Fitting a nanobody to a GntR family regulator

How does a binder cover greasy side chains when charged ones lie right beside them? That is the problem at this site on a GntR family transcriptional regulator, where leucines and valines are interspersed with acids and arginines. Burying hydrocarbon is favorable, but taking water from a charge is costly unless a polar partner replaces it.

The target sequence: MPNASHAQTVYEQVRQAILSLDIVPGARLSERGLETEFGISRTPVRSALIRLQSEGLVAREGRSWQATPIDLDEVASLAEYREAVESAGARLACTRASDAELEAFTTSAQRGGDEPGDEHAGMRRGSDFHEGLAALSGNPFIAQAVSDAVTRMARARWLEMRTEEGRAAAWREHSAIVDAVRRRDADAAAAAIAHHTQANLDRLLASIRADRRAFGARGLRIIGE

The starting nanobody: QVQLQESGGGLVQPGGSLRLSCAASGFEFGFTQMSWVRQAPGEGREWVSTISYVGEEKYYADSVEGRFTIARDNVKNTLYLLMDSLKSDDTAVYYCARGPGLNLNPPPGYWGQGTQVTVSS

A model of the two together, with the target as the first chain:
């Protein structure tokens, strides 16, 4: 499957680069540059870019493409959406998850909180936490909605996780969620999720206010307020 | 395994020029924005320059703009910094970095070991 396999490879690699900030928000993506880099024709490149567009990671700009800017109005809206969906998922998990599933989730969550120094690993473990929690709901639509929101927030969360203090705070917030779900306390789980979501948003806004000019000087495009 | 290896540093007089190189391997260099970061003795790390993955967009710190030129060769997986009109304030270890240079405490594999540039009369 040469062209389909090539399109999947381009999609996966460009997606990972966007989510990891190897390709920054607002960066131009050249179809010709991608054809050259992967040694492939235009059709699989365009197929990959259309998939990335459907995930909100790229947008058209004339005949070329760009990695979408980080839009602060969208981030705030996603925070509201995440709270609603993750709270519903956690409430279902409190009744639906087996004791064995909760123990496995707790073990996975603790591993993510104890490793200092690697922001990319911390980002992956953060994403795994939210998706793992949503999976305990037993509702595949909730799991998918959380996965989609995690993807759309990944670049913003990278900015939040760039310091030891931010990582430590996120770990404590995840621990509070785990504790509530282990007790099967749906209201406490929802409250812990609300706190975590608001704390993430507050940390992102503080980082942007402190470093707005430095971000722009390096080509990161951030829009909204 | 990701590797970044800088070279081309040395001793130069004020007003002189140097060309730094960084050989990259173990990641998709051709789509990674690349940066130079420097650290003077006893000081924190300072972002110097960033280049987009296709080489069309180049960004410079105010302290080096007009004197330094960043470039890349995606065939050779090599990043360059051409430094002209060097000043004593440019004395530092210069590091090649993956990405836009925002994280000054990078994970392993995101920066090289550095090359020393010394500008003195």
């Amino acid at each position: 499957m040469p062209n389909a396999s090539h399109a999947q490879t381009v999609y996966e690699q460009v997606r990972q680069a966007i989510l990891s900030l190897d390709i920054v928000p607002g960066a131009r993506l050249s179809e010709r540059g991608l054809e050259t880099e992967f040694g492939i024709s235009r059709t699989p490149v365009r197929s990959a870019l259309i998939r990335l567009q459907s995930e909100g990671l790229v947008a058209r700009e004339g005949r070329s493409w760009q990695a979408t800017p980080i839009d602060l109005d969208e981030v705030a809206s996603l925070a509201e959406y995440r709270e609603a969906v993750e709270s519903a998922g956690a409430r279902l998990a409190c009744t639906r998850a087996s004791d064995a599933e909760l123990e496995a989730f707790t073990t996975s969550a603790q591993r993510g909180g104890d490793e200092p120094g690697d922001e990319h690993a911390g980002m992956r473990r953060g994403s795994d936490f939210h998706e793992g929690l949503a999976a305990l709901s037993g509702n595949p639509f909730i799991a998918q909605a959380v996965s989609d929101a995690v993807t759309r927030m990944a670049r913003a969360r990278w900015l939040e996780m760039r310091t030891e203090e931010g990582r430590a705070a996120a770990w404590r917030e995840h621990s509070a969620i785990v504790d509530a779900v282990r007790r099967r306390d749906a209201d406490a789980a929802a409250a812990a999720i609300a706190h975590h979501t608001q704390a993430n948003l507050d940390r992102l806004l503080a980082s942007i206010r402190a470093d707005r000019r430095a971000f722009g000087a390096r080509g990161l495009r951030i829009i909204g307020e | 395994q990701v590797q970044l290896q800088e070279s081309g540093g040395g001793l130069v007089q004020p007003g002189g020029s140097l060309r730094l190189s960084c050989a990259a391997s173990g990641f998709e260099f051709g789509f990674t924005q690349m940066s130079w970061v420097r650290q003077a003795p006893g000081e924190g790390r300072e972002w110097v320059s960033t280049i987009s993955y296709v080489g069309e967009e180049k960004y410079y710190a105010d302290s080096v703009e007009g004197r330094f030129t960043i470039a890349r060769d995606n065939v050779k997986n090599t990043l360059y910094l051409l430094m002209d009109s060097l000043k004593s304030d440019d004395t530092a270890v210069y590091y090649c970095a993956r990405g836009p240079g925002l994280n000054l405490n990078p994970p392993p594999g995101y920066w090289g070991q550095g090359t020393q540039v010394t500008v003195s009369s």

Every structure and every verdict on binding here is computed, not measured. Numbering runs sequentially along each chain and follows no antibody scheme. At each step we compare a variant with the current lead, initially the starting nanobody.

We begin with aspartate in place of Tyr53 in the binder's CDR2 loop and tyrosine in place of Leu102 in CDR3. Tyr53 touches target Leu29 and hydrogen-bonds to the Ser30 backbone, while Leu102 rests against target Phe215, Arg218 and Leu220. With this pair, predicted binding suffers. The variant cannot be placed reliably, so neither substitution can be singled out.

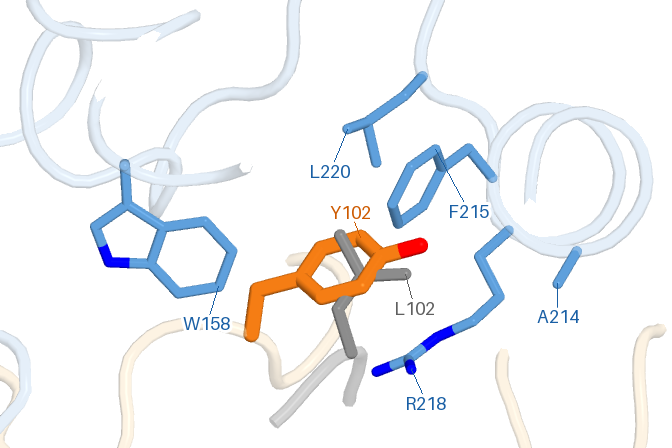
Tyrosine in place of Leu102, with the old side chain gray, the new one orange, and target residues including Phe215, Arg218 and Leu220 blue. Throughout, dashed lines are the polar contacts of just the one model drawn; some don't hold up in repeat predictions, and the text doesn't count them.

Next comes asparagine in place of Phe31, a CDR1 ring lying among target Gln13, Val14, Ile23, Leu34, Glu37 and Phe38. Given this substitution, the variant is expected to fall short of the current lead. Its position is uncertain, but a small amide probably covers this largely nonpolar patch poorly.

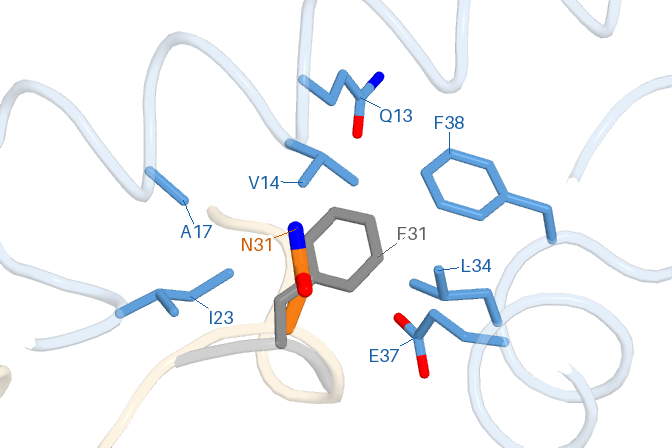
Asparagine in place of Phe31, laid onto the earlier pose near target Ile23, Leu34 and Phe38.

Now take alanine in place of Gly30, whose backbone hydrogen-bonds to target Glu37, and threonine in place of Glu57, which grazes target Arg28. Against the current lead, these are predicted to make a poorer binder. No dependable structure emerges to tell us why.

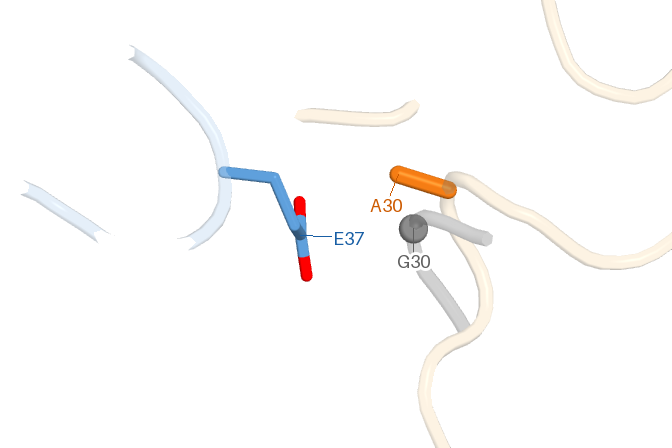
Alanine in place of Gly30, beside target Glu37.

In CDR3, we have arginine in place of Asn103, which hydrogen-bonds to target Glu119 and leans on Trp158. The model says the interface is about as strong as before, so the starting design remains the lead. Arginine keeps the Trp158 contact and bonds to the target's Ser20 backbone instead, plausibly an even trade.

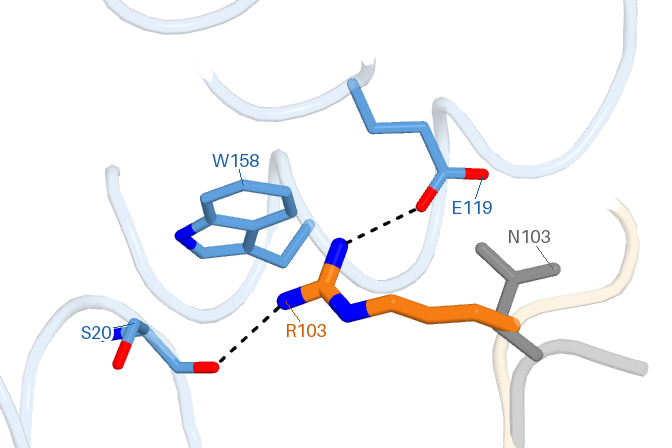
Arginine in place of Asn103, with target Ser20, Glu119 and Trp158.

The next step puts leucine in place of Glu28 and aspartate in place of Gln33, both in CDR1. Glu28 touches target Gln13 and sits near the negative charge of Glu37. Gln33 touches target Val24 and bonds backbone to backbone with Asp22. If both are introduced, binding is predicted to improve, and this becomes the current lead. Asp33 keeps the old contacts, while Leu28 nestles among target Gln13, Val14, Glu37 and Phe38. Exchanging charge repulsion for nonpolar contact is a likely reason, though this step does not isolate it.

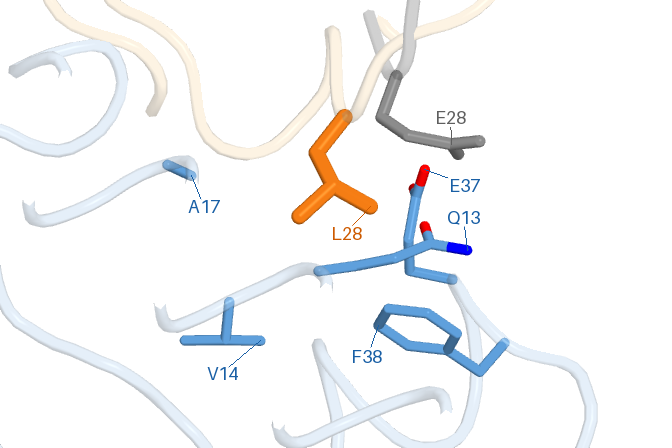
Leucine in place of Glu28, among target Gln13, Val14, Glu37 and Phe38.

On that background come tyrosine in place of Thr32, which touches target Asp22, and valine in place of Leu102, the neighbor of target Phe215 and Leu220. Here, predicted binding suffers badly. No trustworthy arrangement is found; crowding by the ring and the shorter reach of valine are both possible causes.

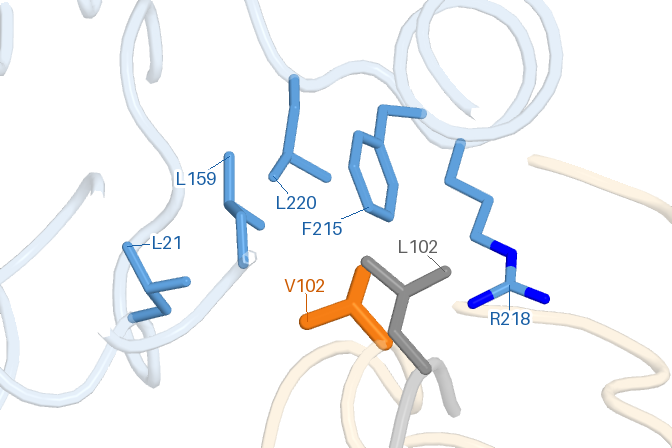
Valine in place of Leu102, near target Phe215, Arg218 and Leu220.

Consider tyrosine in place of Leu102 with glycine in place of Asn103. The leucine meets target Phe215, Arg218 and Leu220, and the asparagine now only brushes Glu119, His120 and Trp158. Given both, the variant is expected to trail the current lead. Tyr102 lies instead against target Leu21, Trp158 and Leu159, and Gly103 hardly reaches Arg218. The loop seems to rearrange, gaining contacts that may not repay those it gives up.

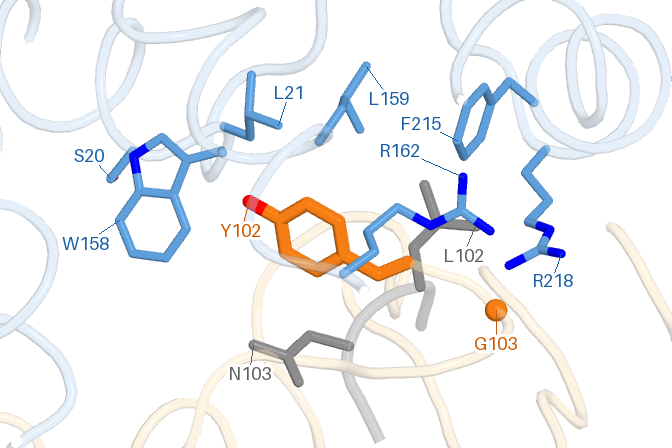
Tyrosine in place of Leu102 and glycine in place of Asn103, with target Leu21, Trp158, Leu159 and Arg218.

Staying in CDR3, we put phenylalanine in place of both Gly101, whose backbone bonds to target Arg218, and Leu102, which lies against that same arginine. Relative to the current lead, the prediction is a poorer binder. Phe101 reaches target Leu220, and Phe102 meets Leu159, Phe215 and Leu220. Neither holds Arg218, and binder Pro100 loses Leu220, so the rings may be displacing useful contacts.

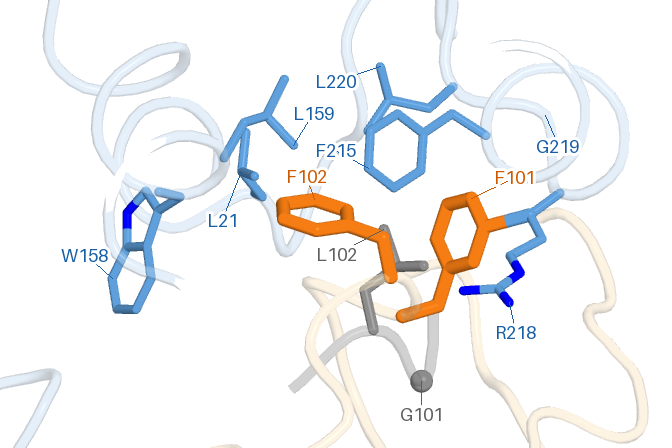
Phenylalanine in place of Gly101 and Leu102, with target Leu159, Phe215, Arg218 and Leu220.

Next are aspartate in place of Val54, a CDR2 residue with no lasting target contact, and arginine in place of Gly101, the backbone partner of target Arg218. The model says the pair strengthens the interface, and both carry forward. Asp54 still has no steady partner, Arg101 lies against target Phe215, and binder Pro100 gains target Leu21. The added packing may help, but other contacts disappear, including the backbone bond from binder Asp33, so the explanation is incomplete.

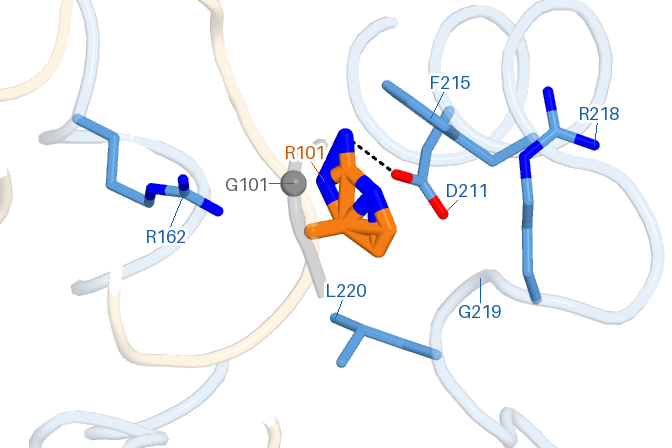
Arginine in place of Gly101 near target Phe215 and Arg218, with the old binder laid onto the new pose.

Now comes glycine in place of Arg98, the CDR3 residue that forms a salt bridge with target Asp22. If this is introduced, binding is expected to weaken greatly. Glycine makes no steady contact, and the binder also loses the touch of Phe31 on target Glu37 and of framework Trp47 on target Arg218. The charge pair probably anchors the wider interface.

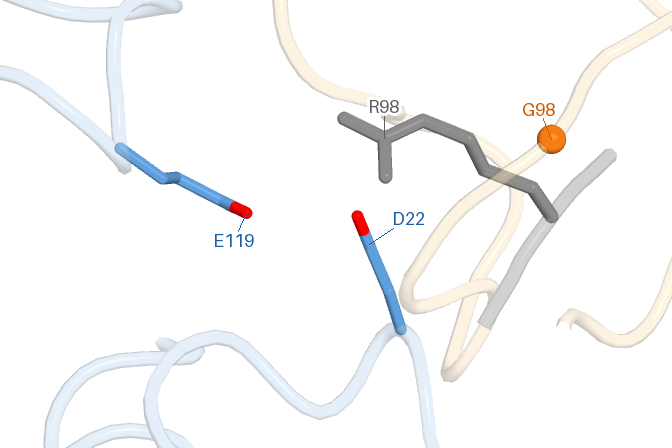
Glycine in place of Arg98, with target Asp22 and Glu119.

Take arginine in place of Tyr59, which touches target Arg218, and phenylalanine in place of Tyr110, currently against target Glu119 and Trp158. As for this pair, predicted binding is essentially unaffected, and the lead stays. The binder shifts: Arg59 bonds to the backbone of target Arg213 and Gly216, Phe110 meets His120, and Trp47 leaves Arg218. Gains and losses appear to cancel.

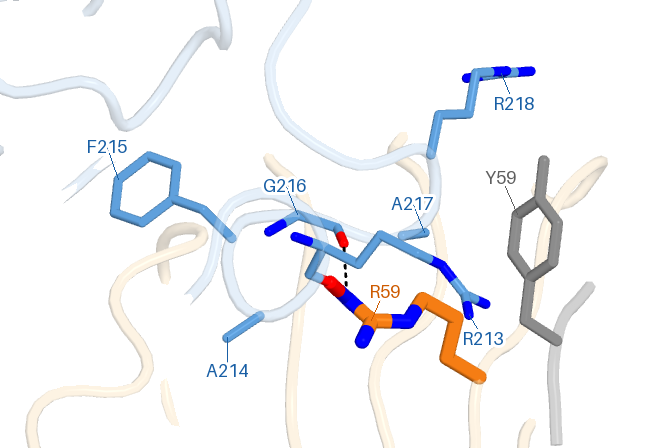
Arginine in place of Tyr59, beside target Arg213, Gly216 and Arg218.

Back in CDR1, we have serine in place of Phe31, which now contacts target Ile23, Leu29, Gly33, Leu34 and Glu37. Given serine, the variant is expected to fall far short of the current lead. As with asparagine, no convincing placement emerges, again suggesting that this patch needs nonpolar bulk.

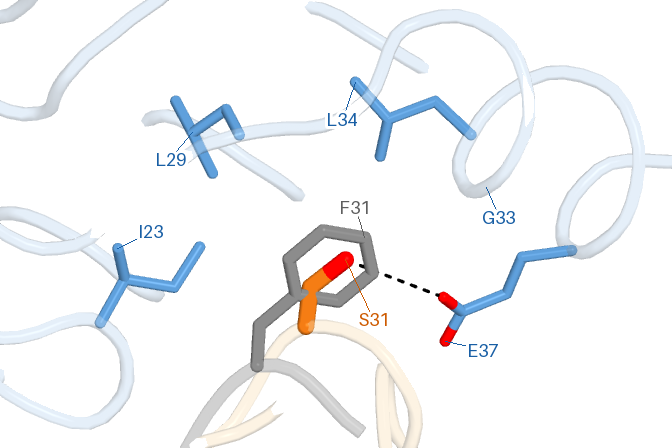
Serine in place of Phe31, with target Ile23, Leu29, Leu34 and Glu37.

The next step is glutamine in place of Asp33, which touches target Val24. Against the current lead, this return to the starting residue is predicted to give a better binder, and it is kept. Gln33 retains Val24, restores the backbone bond with target Asp22 and also bonds to the backbone of Arg218. A longer, neutral amide can donate a hydrogen bond where aspartate cannot, and it probably sits more comfortably near Asp22. This also points to Leu28 as the source of the earlier gain in CDR1.

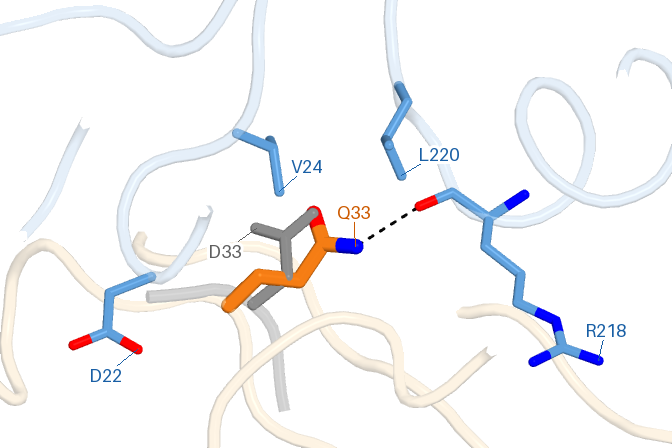
Glutamine in place of Asp33, with target Asp22, Val24 and Arg218.

Now consider histidine in place of Leu28, which sits among target Gln13, Val14, Glu37 and Phe38, and isoleucine in place of Tyr59, which spans target Ala217, Arg218 and Gly219. The model says these weaken the interface sharply. His28 hydrogen-bonds to Gln13 and Glu37 but loses Val14, while Ile59 reaches only Arg218. The new bonds apparently fail to repay the lost packing, though either substitution could be responsible.

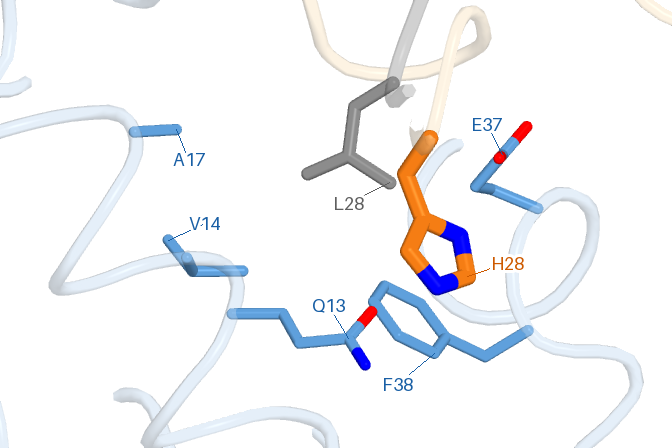
Histidine in place of Leu28, among target Gln13, Val14, Glu37 and Phe38.

Then come arginine in place of Tyr53 and asparagine in place of Tyr110. Tyr53 now lies along target Ala27 and Arg28, bonding to the latter's backbone, and Tyr110 touches target Ser20. If both are introduced, predicted binding weakens greatly. Arg53 keeps the hydrogen bond without the packing, and Asn110 merely skims target Trp158. Losing either ring may matter, as may bringing a positive charge toward Arg28.

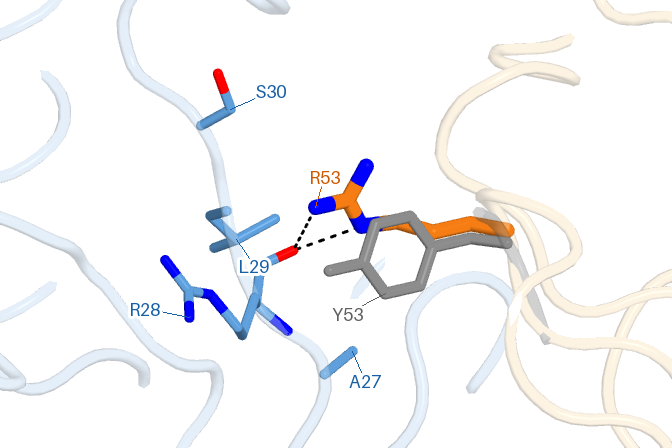
Arginine in place of Tyr53, beside target Ala27, Arg28 and Leu29.

Next is isoleucine in place of Phe31, whose ring spans target Ile23, Leu29, Gly33, Leu34 and Glu37. With this substitution, modelled binding suffers. Isoleucine keeps only Ile23 and Leu34, which suggests that a branched hydrocarbon cannot match the reach of a broad, flat ring.

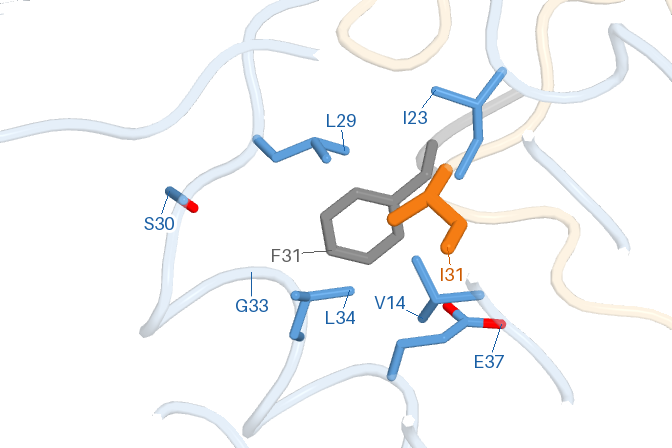
Isoleucine in place of Phe31, with target Ile23, Leu29, Leu34 and Glu37.

We turn to phenylalanine in place of Leu28, the neighbor of target Gln13, Val14, Glu37 and Phe38. Given this ring, the variant is expected to fall far behind the current lead. Phe28 retains Glu37 and Phe38 but loses Gln13 and Val14, so it probably fits less well between these helical stretches.

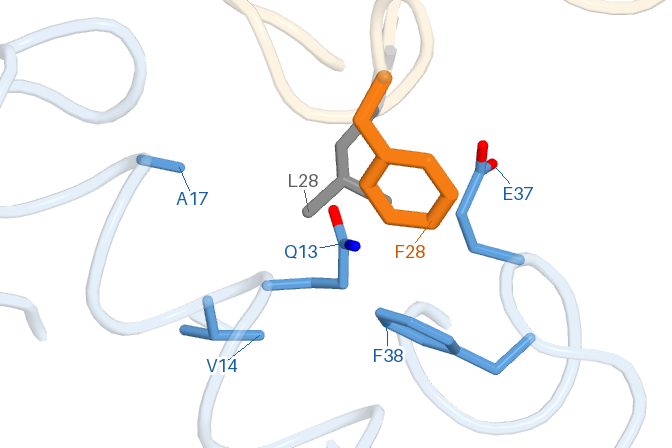
Phenylalanine in place of Leu28, among target Gln13, Val14, Glu37 and Phe38.

The best design overall therefore carries leucine in place of Glu28, aspartate in place of Val54 and arginine in place of Gly101. It is predicted to bind far better than the start, with moderate confidence in the modelled interface.

Its sequence: QVQLQESGGGLVQPGGSLRLSCAASGFLFGFTQMSWVRQAPGEGREWVSTISYDGEEKYYADSVEGRFTIARDNVKNTLYLLMDSLKSDDTAVYYCARGPRLNLNPPPGYWGQGTQVTVSS

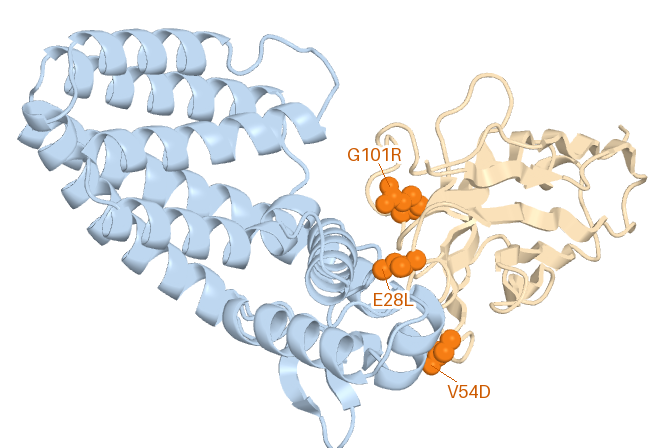
The final complex, with the target pale blue, the binder pale orange and the side chains that differ from the start as orange spheres.

So what does this target want? In the binder's CDR1, the predictions favor nonpolar side chains of particular shapes: leucine at 28, between target Val14 and Phe38, and phenylalanine at 31, over Ile23 and Leu34. Around target Asp22, they favor a salt bridge from binder Arg98 and a neutral glutamine at 33. Near target Phe215 and Arg218, they favor leucine at 102 and arginine at 101, whose backbone bonds to Arg218 in the final model, although that arginine's benefit is seen only together with Asp54. The case for binder Leu102 and Tyr53 likewise rests on paired substitutions, while positions 59, 103 and 110 tolerate some change.

The predictions argue against an acid facing target Glu37 or Asp22, against a ring at binder position 28, and against shrinking Phe31 or removing Arg98. They favor matching the shape of each greasy patch while giving the neighboring charges compatible partners.